Scientist: The target is a GST N-terminal domain-containing protein from Bdellovibrionota: MRLQKLTETNILSVNKMSTLYHYVHCPYCIRVRMTLAFLDENYRDQVLQYDDESTPLKLTGVKMLPIWQDKSGKAMNESLDIIKHLDKDNRIPALKQADNEELENWLSKLGSNVHNLAMPYWVWTPEFKESSRNYFEAKKSKKRGPFKELAKNRNHFEEQIIKDLKYFESNLTPWYKSEEFTLADIMVAAHLWGLFVVPEFRFSDKMHSYLMAVKSKTKFDYHAPFWAN

The starting nanobody, numbered sequentially, is: EVQLLESGGGEVQPGGSLRLSCAASGFTVSDEIVSWYRQAPGKQREWVSTIGPRGDTAYAESVKGRFTISRDNAKNTLYLQMSSLRAEDTAVYYCAKQDDDGDGGSSSLLFYWGQGTLVTVKP

Folding the sequences together gives this model.
Amino acid sequence: MRLQKLTETNILSVNKMSTLYHYVHCPYCIRVRMTLAFLDENYRDQVLQYDDESTPLKLTGVKMLPIWQDKSGKAMNESLDIIKHLDKDNRIPALKQADNEELENWLSKLGSNVHNLAMPYWVWTPEFKESSRNYFEAKKSKKRGPFKELAKNRNHFEEQIIKDLKYFESNLTPWYKSEEFTLADIMVAAHLWGLFVVPEFRFSDKMHSYLMAVKSKTKFDYHAPFWAN
Amino acid sequence: EVQLLESGGGEVQPGGSLRLSCAASGFTVSDEIVSWYRQAPGKQREWVSTIGPRGDTAYAESVKGRFTISRDNAKNTLYLQMSSLRAEDTAVYYCAKQDDDGDGGSSSLLFYWGQGTLVTVKP
């Protein structure tokens, strides 16, 4: 009797759960996934195909993820706004404003190189259907050029990423510019997890240790949800 | 270069109808995600409706059933048919094109905007 009622209650709780709509490799989606793992929040995990225009448009009118939909059905986008909404008890400190602006500029440069290196490989992870792969490549190639050419030039993007990461490493104390874990560590790590898909790419020992510390701190597992189908 | 030019605004009585047009150049409307937004005096710009390349449409709850988004591919023009207009619909209406190259983390960096057209529904 009690177990049957708990089962029914759990079903009702699942039906009232908040939902995260996301792309698996998107750094801005990963920021929210890492935050949810750190906060130990329950939610429905909804991976979208990149060629699904209908779902994001119906929710927010913009084809952009992440989207957080609360229990009432209200939807919001913008990764940092979602994080602020989720972190009601302010468990995730922020850096000072000037350091945060510097970080965002640096992430823009880092992110461009990471995307050029990784996107040719990202489209082959299991969540991509053929139509979604074709859609993704067509859209990203407009500015980045053909994925085949990006892959031929991978050494260039690797060299730029390694240079950017040497700068980042020099600012670890042991977190980025802080003795404590902050939002900055979520933002940086979110741009780096997708590099684990790139064949034979290796982080330095220091960067790898940093990412493992972030994983341990947040209890975030980048790989597990891809393969659990 | 992307350009969007709205027209068809004007003054109307409650319960009336208007059709807004957005003439586009520099891109093909049927290939893109295109939208209507509106901004009432002293308020933030709010989403009204969107149509995607595959013909999927979406509407804000406040306009659902009263407004219809459409396009004319031969004229490269986006439309908003508004009916059952209310005083709350008074706003400047903007058409917008989403830039979907996907590199930005902010929706404000993904749009091209027109200059807007004023719709006034008399109280």

All structures and outcomes here are predicted rather than measured, and real binding may differ.

What happens with binder Gln98 to Gly, Asp101 to Glu and Gly105 to Ser, all in CDR3?

Colleague: Gln98 hydrogen-bonds to the target's Lys63 backbone, Asp101 contacts its Lys140 and Lys143, and Gly105 grazes its Tyr28. This mutant ranks far worse. It has no reliable pose, so the cause is unclear.

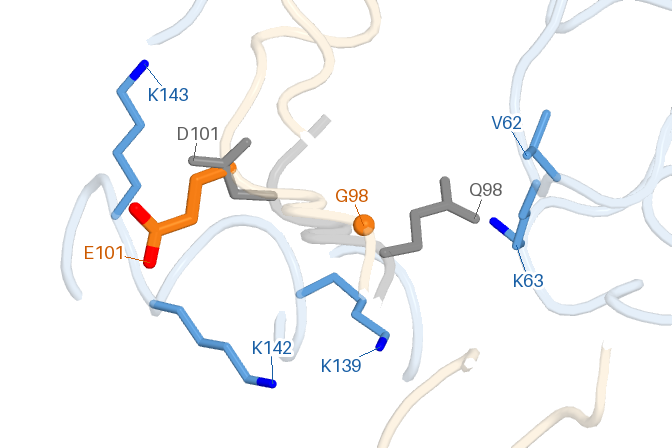
Asp101 to Glu and Gln98 to Gly, with old side chains gray, new ones orange, and target residues including Lys63 and Lys143 blue. Throughout, dashed lines are the polar contacts of just the one model drawn; only those that persist from model to model count as bonds in the text.

Scientist: And Ser35 to Arg, Arg54 to Gly and Gly105 to Gln?

Colleague: Ser35 in CDR1 brushes target Gly61, Arg54 in CDR2 salt-bridges target Asp51, and Gly105 touches little. Computed binding goes down sharply. The placement is too uncertain to show why.

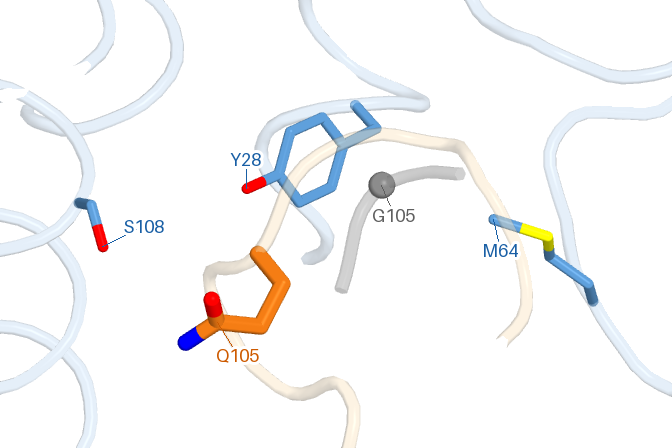
Gly105 to Gln, overlaid on the earlier pose, with target Tyr28 and Met64.

Scientist: What about Pro53 to Met and Gly104 to Trp?

Colleague: Pro53 rests against target Glu53, and Gly104 skims target Tyr28. The pair is predicted to boost binding and becomes the incumbent. The pose shifts: Met53 reaches target Tyr135, and Trp104 nestles among target residues including His25, Cys26, Tyr50, Trp122 and Phe136. Filling that aromatic pocket probably helps, though neither mutation is tested alone.

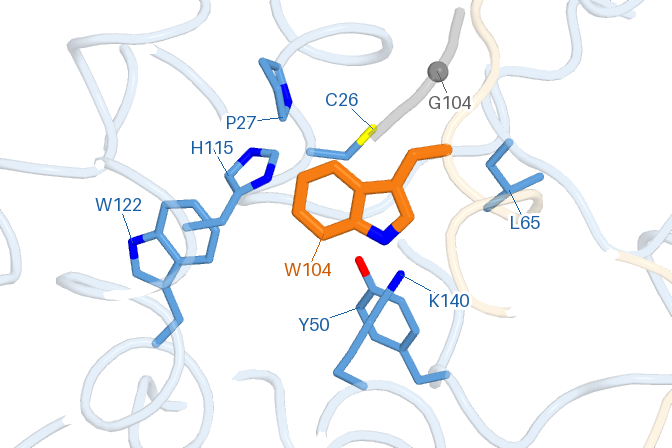
Gly104 to Trp, with the old binder overlaid on the new pose, among target Cys26, Tyr50 and Trp122.

Scientist: Gly52 to Met with Arg54 to Lys?

Colleague: Gly52 just reaches target Glu53, while Arg54 pairs with target Asp51. This is inferior to the incumbent by the score. Lys54 keeps the salt bridge and Met52 meets target Leu57 and Lys63, but binder Trp47 and Thr50 lose their hydrogen bonds to target Gly61. The added bulk may displace them.

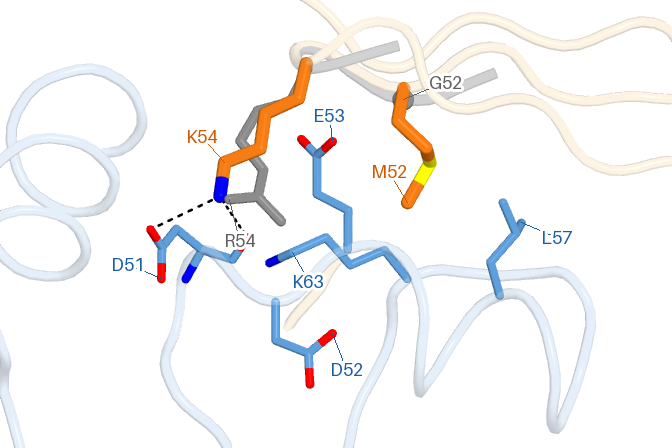
Arg54 to Lys and Gly52 to Met, with target Asp51, Glu53 and Leu57.

Scientist: How do Asp101 to Trp and Gly102 to Val fare?

Colleague: Asp101 now salt-bridges target Lys140 and Arg144, and Gly102 grazes target Lys63 and Met64. Computed binding goes down. Trp101 lies against target Lys143 and Arg144, while Val102 finds no lasting partner. Packing may be a poor substitute for charge pairing on this basic patch.

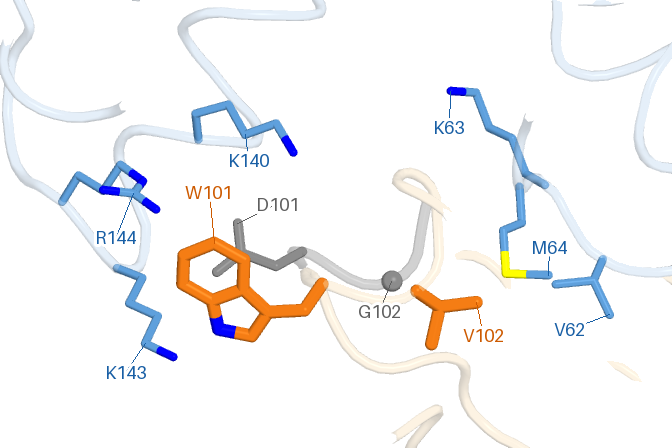
Asp101 to Trp and Gly102 to Val, with target Lys140, Lys143 and Arg144.

Scientist: Thr50 to Gln, Asp100 to Asn and Gly105 to Ser?

Colleague: Thr50 hydrogen-bonds to the target's Gly61, Asp100 salt-bridges its Lys142, and Gly105 makes backbone bonds with its Leu65 and Ser79. The mutant ranks worse. All those bonds vanish, which likely outweighs Asn100's new backbone bond to target Lys140.

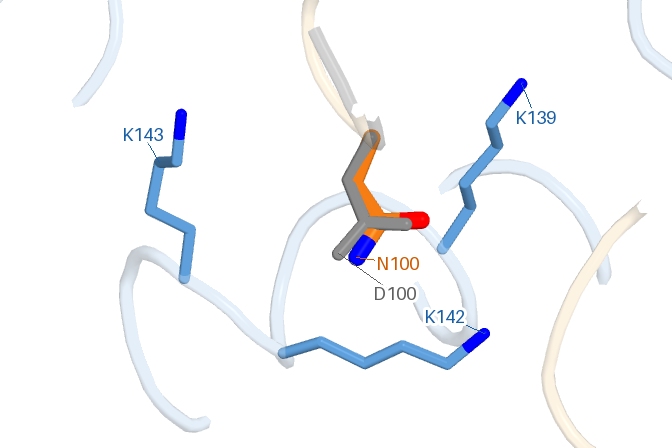
Asp100 to Asn, with target Lys139, Lys142 and Lys143.

Scientist: What of Gln98 to Ile, Asp103 to Met and Phe111 to Asn?

Colleague: Gln98 bonds to the target's Lys63 backbone, Asp103 salt-bridges its Lys63 and Lys140, and Phe111 leans on its Val62. These mutations are predicted to diminish binding. In a shifted pose, Met103 meets target His115, Ile98 only brushes target Val62, and Asn111 has no consistent contact. Losing the polar links to the target's Lys63 is a plausible cause.

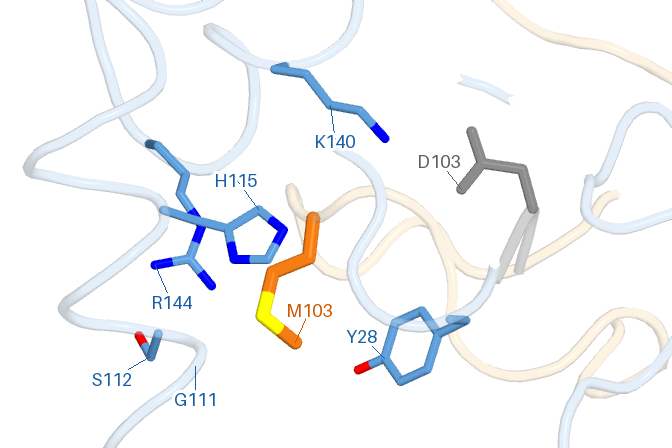
Asp103 to Met, with the old binder overlaid on the new pose, near target Gly111, His115 and Lys140.

Scientist: Glu32 to Asp, Arg54 to Lys and Asp100 to Glu?

Colleague: Glu32 and Asp100 pair with target Lys142, and Arg54 with target Asp51. Computed binding stays about level, so the incumbent stands. Asp32 and Lys54 retain their salt bridges, and Glu100 still touches target Lys142. Conserving every charge probably softens the change.

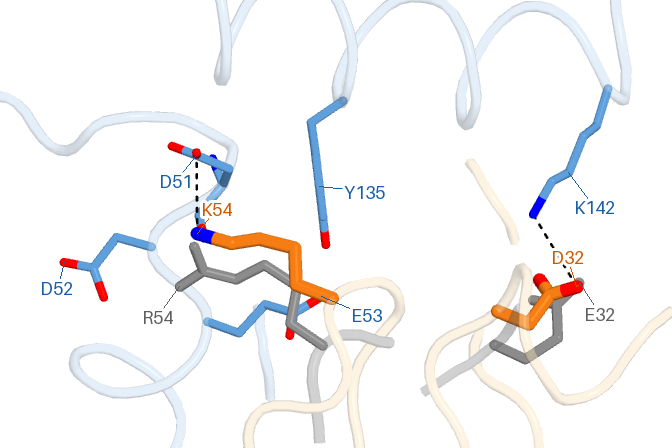
Arg54 to Lys and Glu32 to Asp, with target Asp51 and Lys142.

Scientist: And Ile33 to Phe, Arg54 to Ser and Asp56 to Ser?

Colleague: Ile33 touches the target's Lys63, Arg54 bridges to its Asp51, and Asp56 sits beside its similarly charged Glu53. This mutant is superior by the score and becomes the incumbent. Phe33 spans target Glu53, Leu57 and Lys63, and both serines hydrogen-bond to that glutamate. Relieved repulsion and broader packing may more than repay the lost salt bridges.

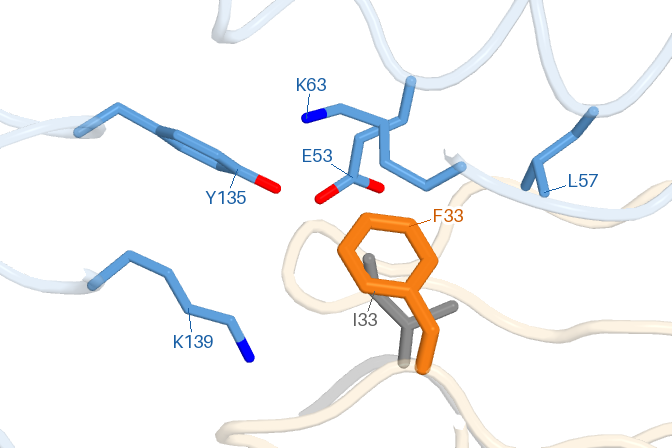
Ile33 to Phe, with target Glu53, Leu57 and Lys63.

Scientist: Phe33 to Ile, Ser56 to Met and Leu109 to Tyr?

Colleague: Phe33 and Ser56 make the contacts just described, and Leu109 covers target Val62 and Met64. The mutant ranks about the same and is not kept. Ile33 holds only target Lys63, Met56 lies along target Glu53 and Ser54, and Tyr109 disengages. Gains elsewhere, including binder Glu32 pairing with target Lys142, may compensate.

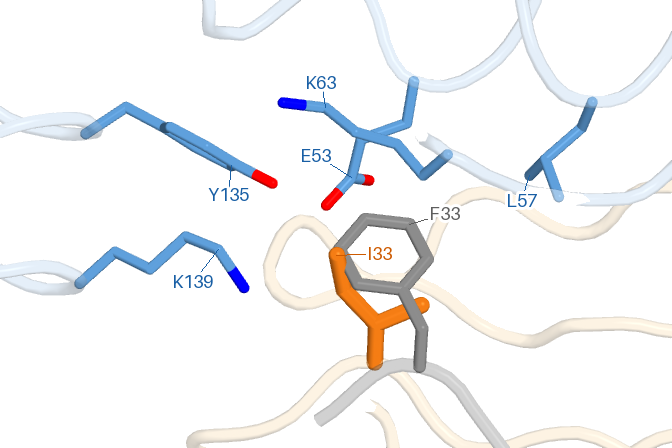
Phe33 to Ile, with target Glu53, Leu57 and Lys63.

Scientist: How about Glu32 to Asp, Ser108 to Thr and Leu109 to Val?

Colleague: Glu32 hardly reaches the target's Lys142, Ser108 skims its Met64 and Glu78, and Leu109 covers its Val62 and Met64. The score is essentially unchanged, and the incumbent stays. Asp32 loses touch, but Thr108 and Val109 reproduce the old contacts, suggesting a smaller aliphatic residue suffices at 109.

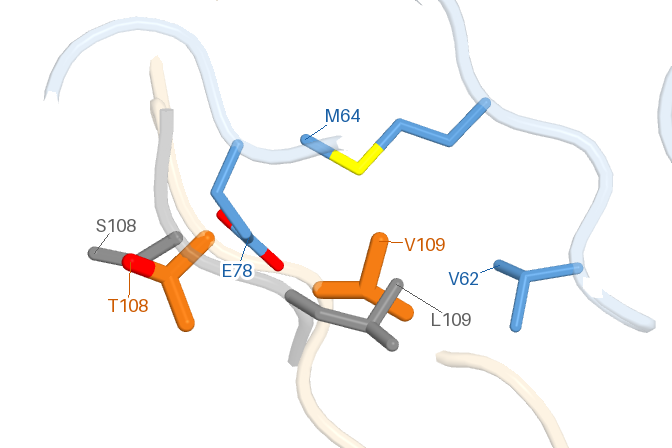
Leu109 to Val and Ser108 to Thr, with target Val62, Met64 and Glu78.

Scientist: Phe33 to Ile, Asp103 to Gly and Trp104 to Tyr?

Colleague: Phe33 spans target Glu53, Leu57 and Lys63, Asp103 now just grazes target His115, and Trp104 fills the pocket. Computed binding goes down. Tyr104 remains in the pocket but misses target Met119, Ile33 covers less, and Gly103's backbone bonds to target Lys140. The smaller ring may fit less snugly, though its effect is not isolated.

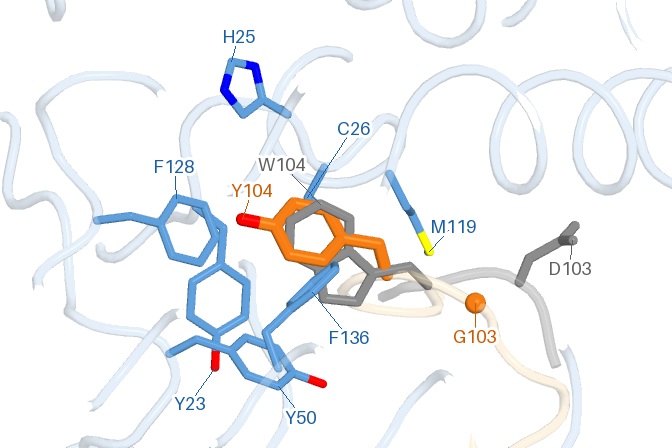
Trp104 to Tyr and Asp103 to Gly, with target Tyr50, Met119 and Phe136.

Scientist: Asp31 to Ser, Gly105 to Ser and Phe111 to Ser?

Colleague: Asp31 contacts the target's Lys142, Gly105 brushes its Tyr28, and Phe111 rests on its Val62. This roughly ties with the incumbent, which stays. Ser31 keeps a backbone bond to target Lys142, Ser105 gains one to target Tyr28, and Ser111 loses contact. Phe111 seems dispensable, unless regained salt bridges to target Lys142 mask its loss.

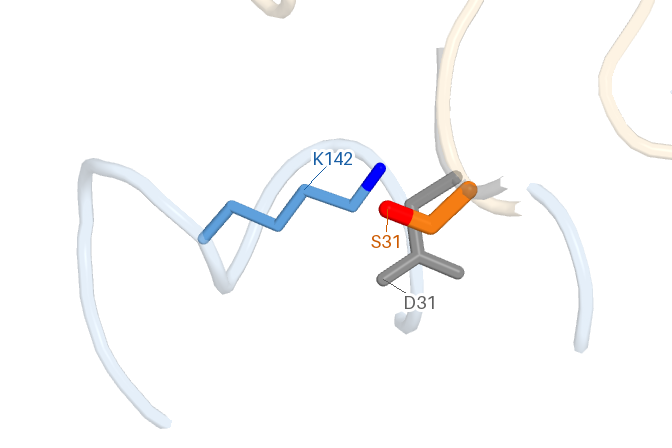
Asp31 to Ser, with target Lys142.

Scientist: What about Met53 to Pro, Ser108 to Arg and Leu109 to Val?

Colleague: Met53 lies against the target's Tyr135 and Lys139, Ser108 skims its Glu78, and Leu109 covers its Val62 and Met64. The mutant ranks better and is kept. Pro53 touches little, but Arg108 salt-bridges target Asp81, and the backbones of Arg108 and Val109 bond to target Glu78. Since Val109 also appears in a neutral mutant, arginine meeting this acidic patch is the likelier contributor.

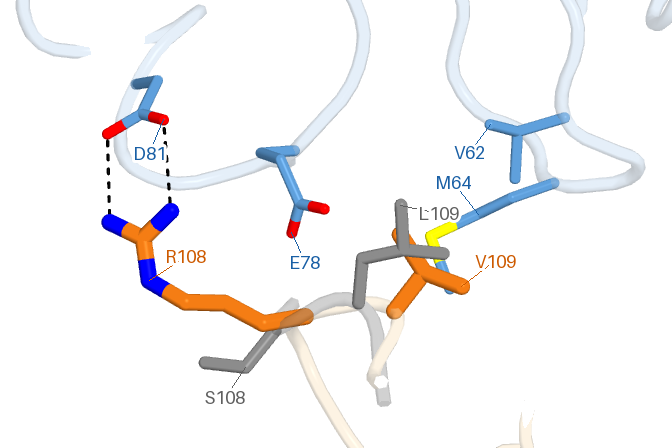
Leu109 to Val and Ser108 to Arg, with target Met64, Glu78 and Asp81.

Scientist: Which design is best overall?

Colleague: That one, which carries Phe33, Ser54, Ser56, Trp104, Arg108 and Val109. It ranks far better than the start, with a confidently predicted interface: EVQLLESGGGEVQPGGSLRLSCAASGFTVSDEFVSWYRQAPGKQREWVSTIGPSGSTAYAESVKGRFTISRDNAKNTLYLQMSSLRAEDTAVYYCAKQDDDGDWGSSRVLFYWGQGTLVTVKP

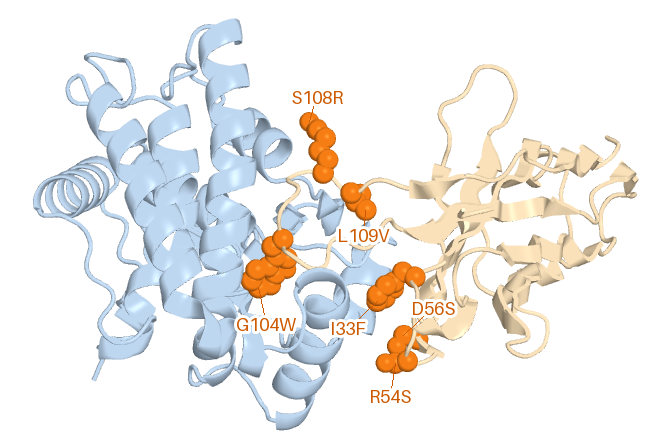
The final complex, with the target pale blue, the binder pale orange, and side chains differing from the start as orange spheres.

Scientist: So what does this target want from a binder?

Colleague: The mutations come in groups, so individual roles are inferred. The predictions favor tryptophan at binder position 104 for the aromatic pocket, a positive residue at 108 for target Asp81, and an aliphatic one at 109 for target Val62 and Met64. They also favor small, neutral hydrogen-bonding residues at 54 and 56 beside target Glu53, and a hydrophobic residue at 33.

They support keeping binder Thr50 and Gln98, which bond to the target's backbone, and Asp101 and Asp103 near its basic helix. They argue against bulk at 52, a negative charge at 56, a smaller ring at 104, and stripping CDR3 of its acidic side chains.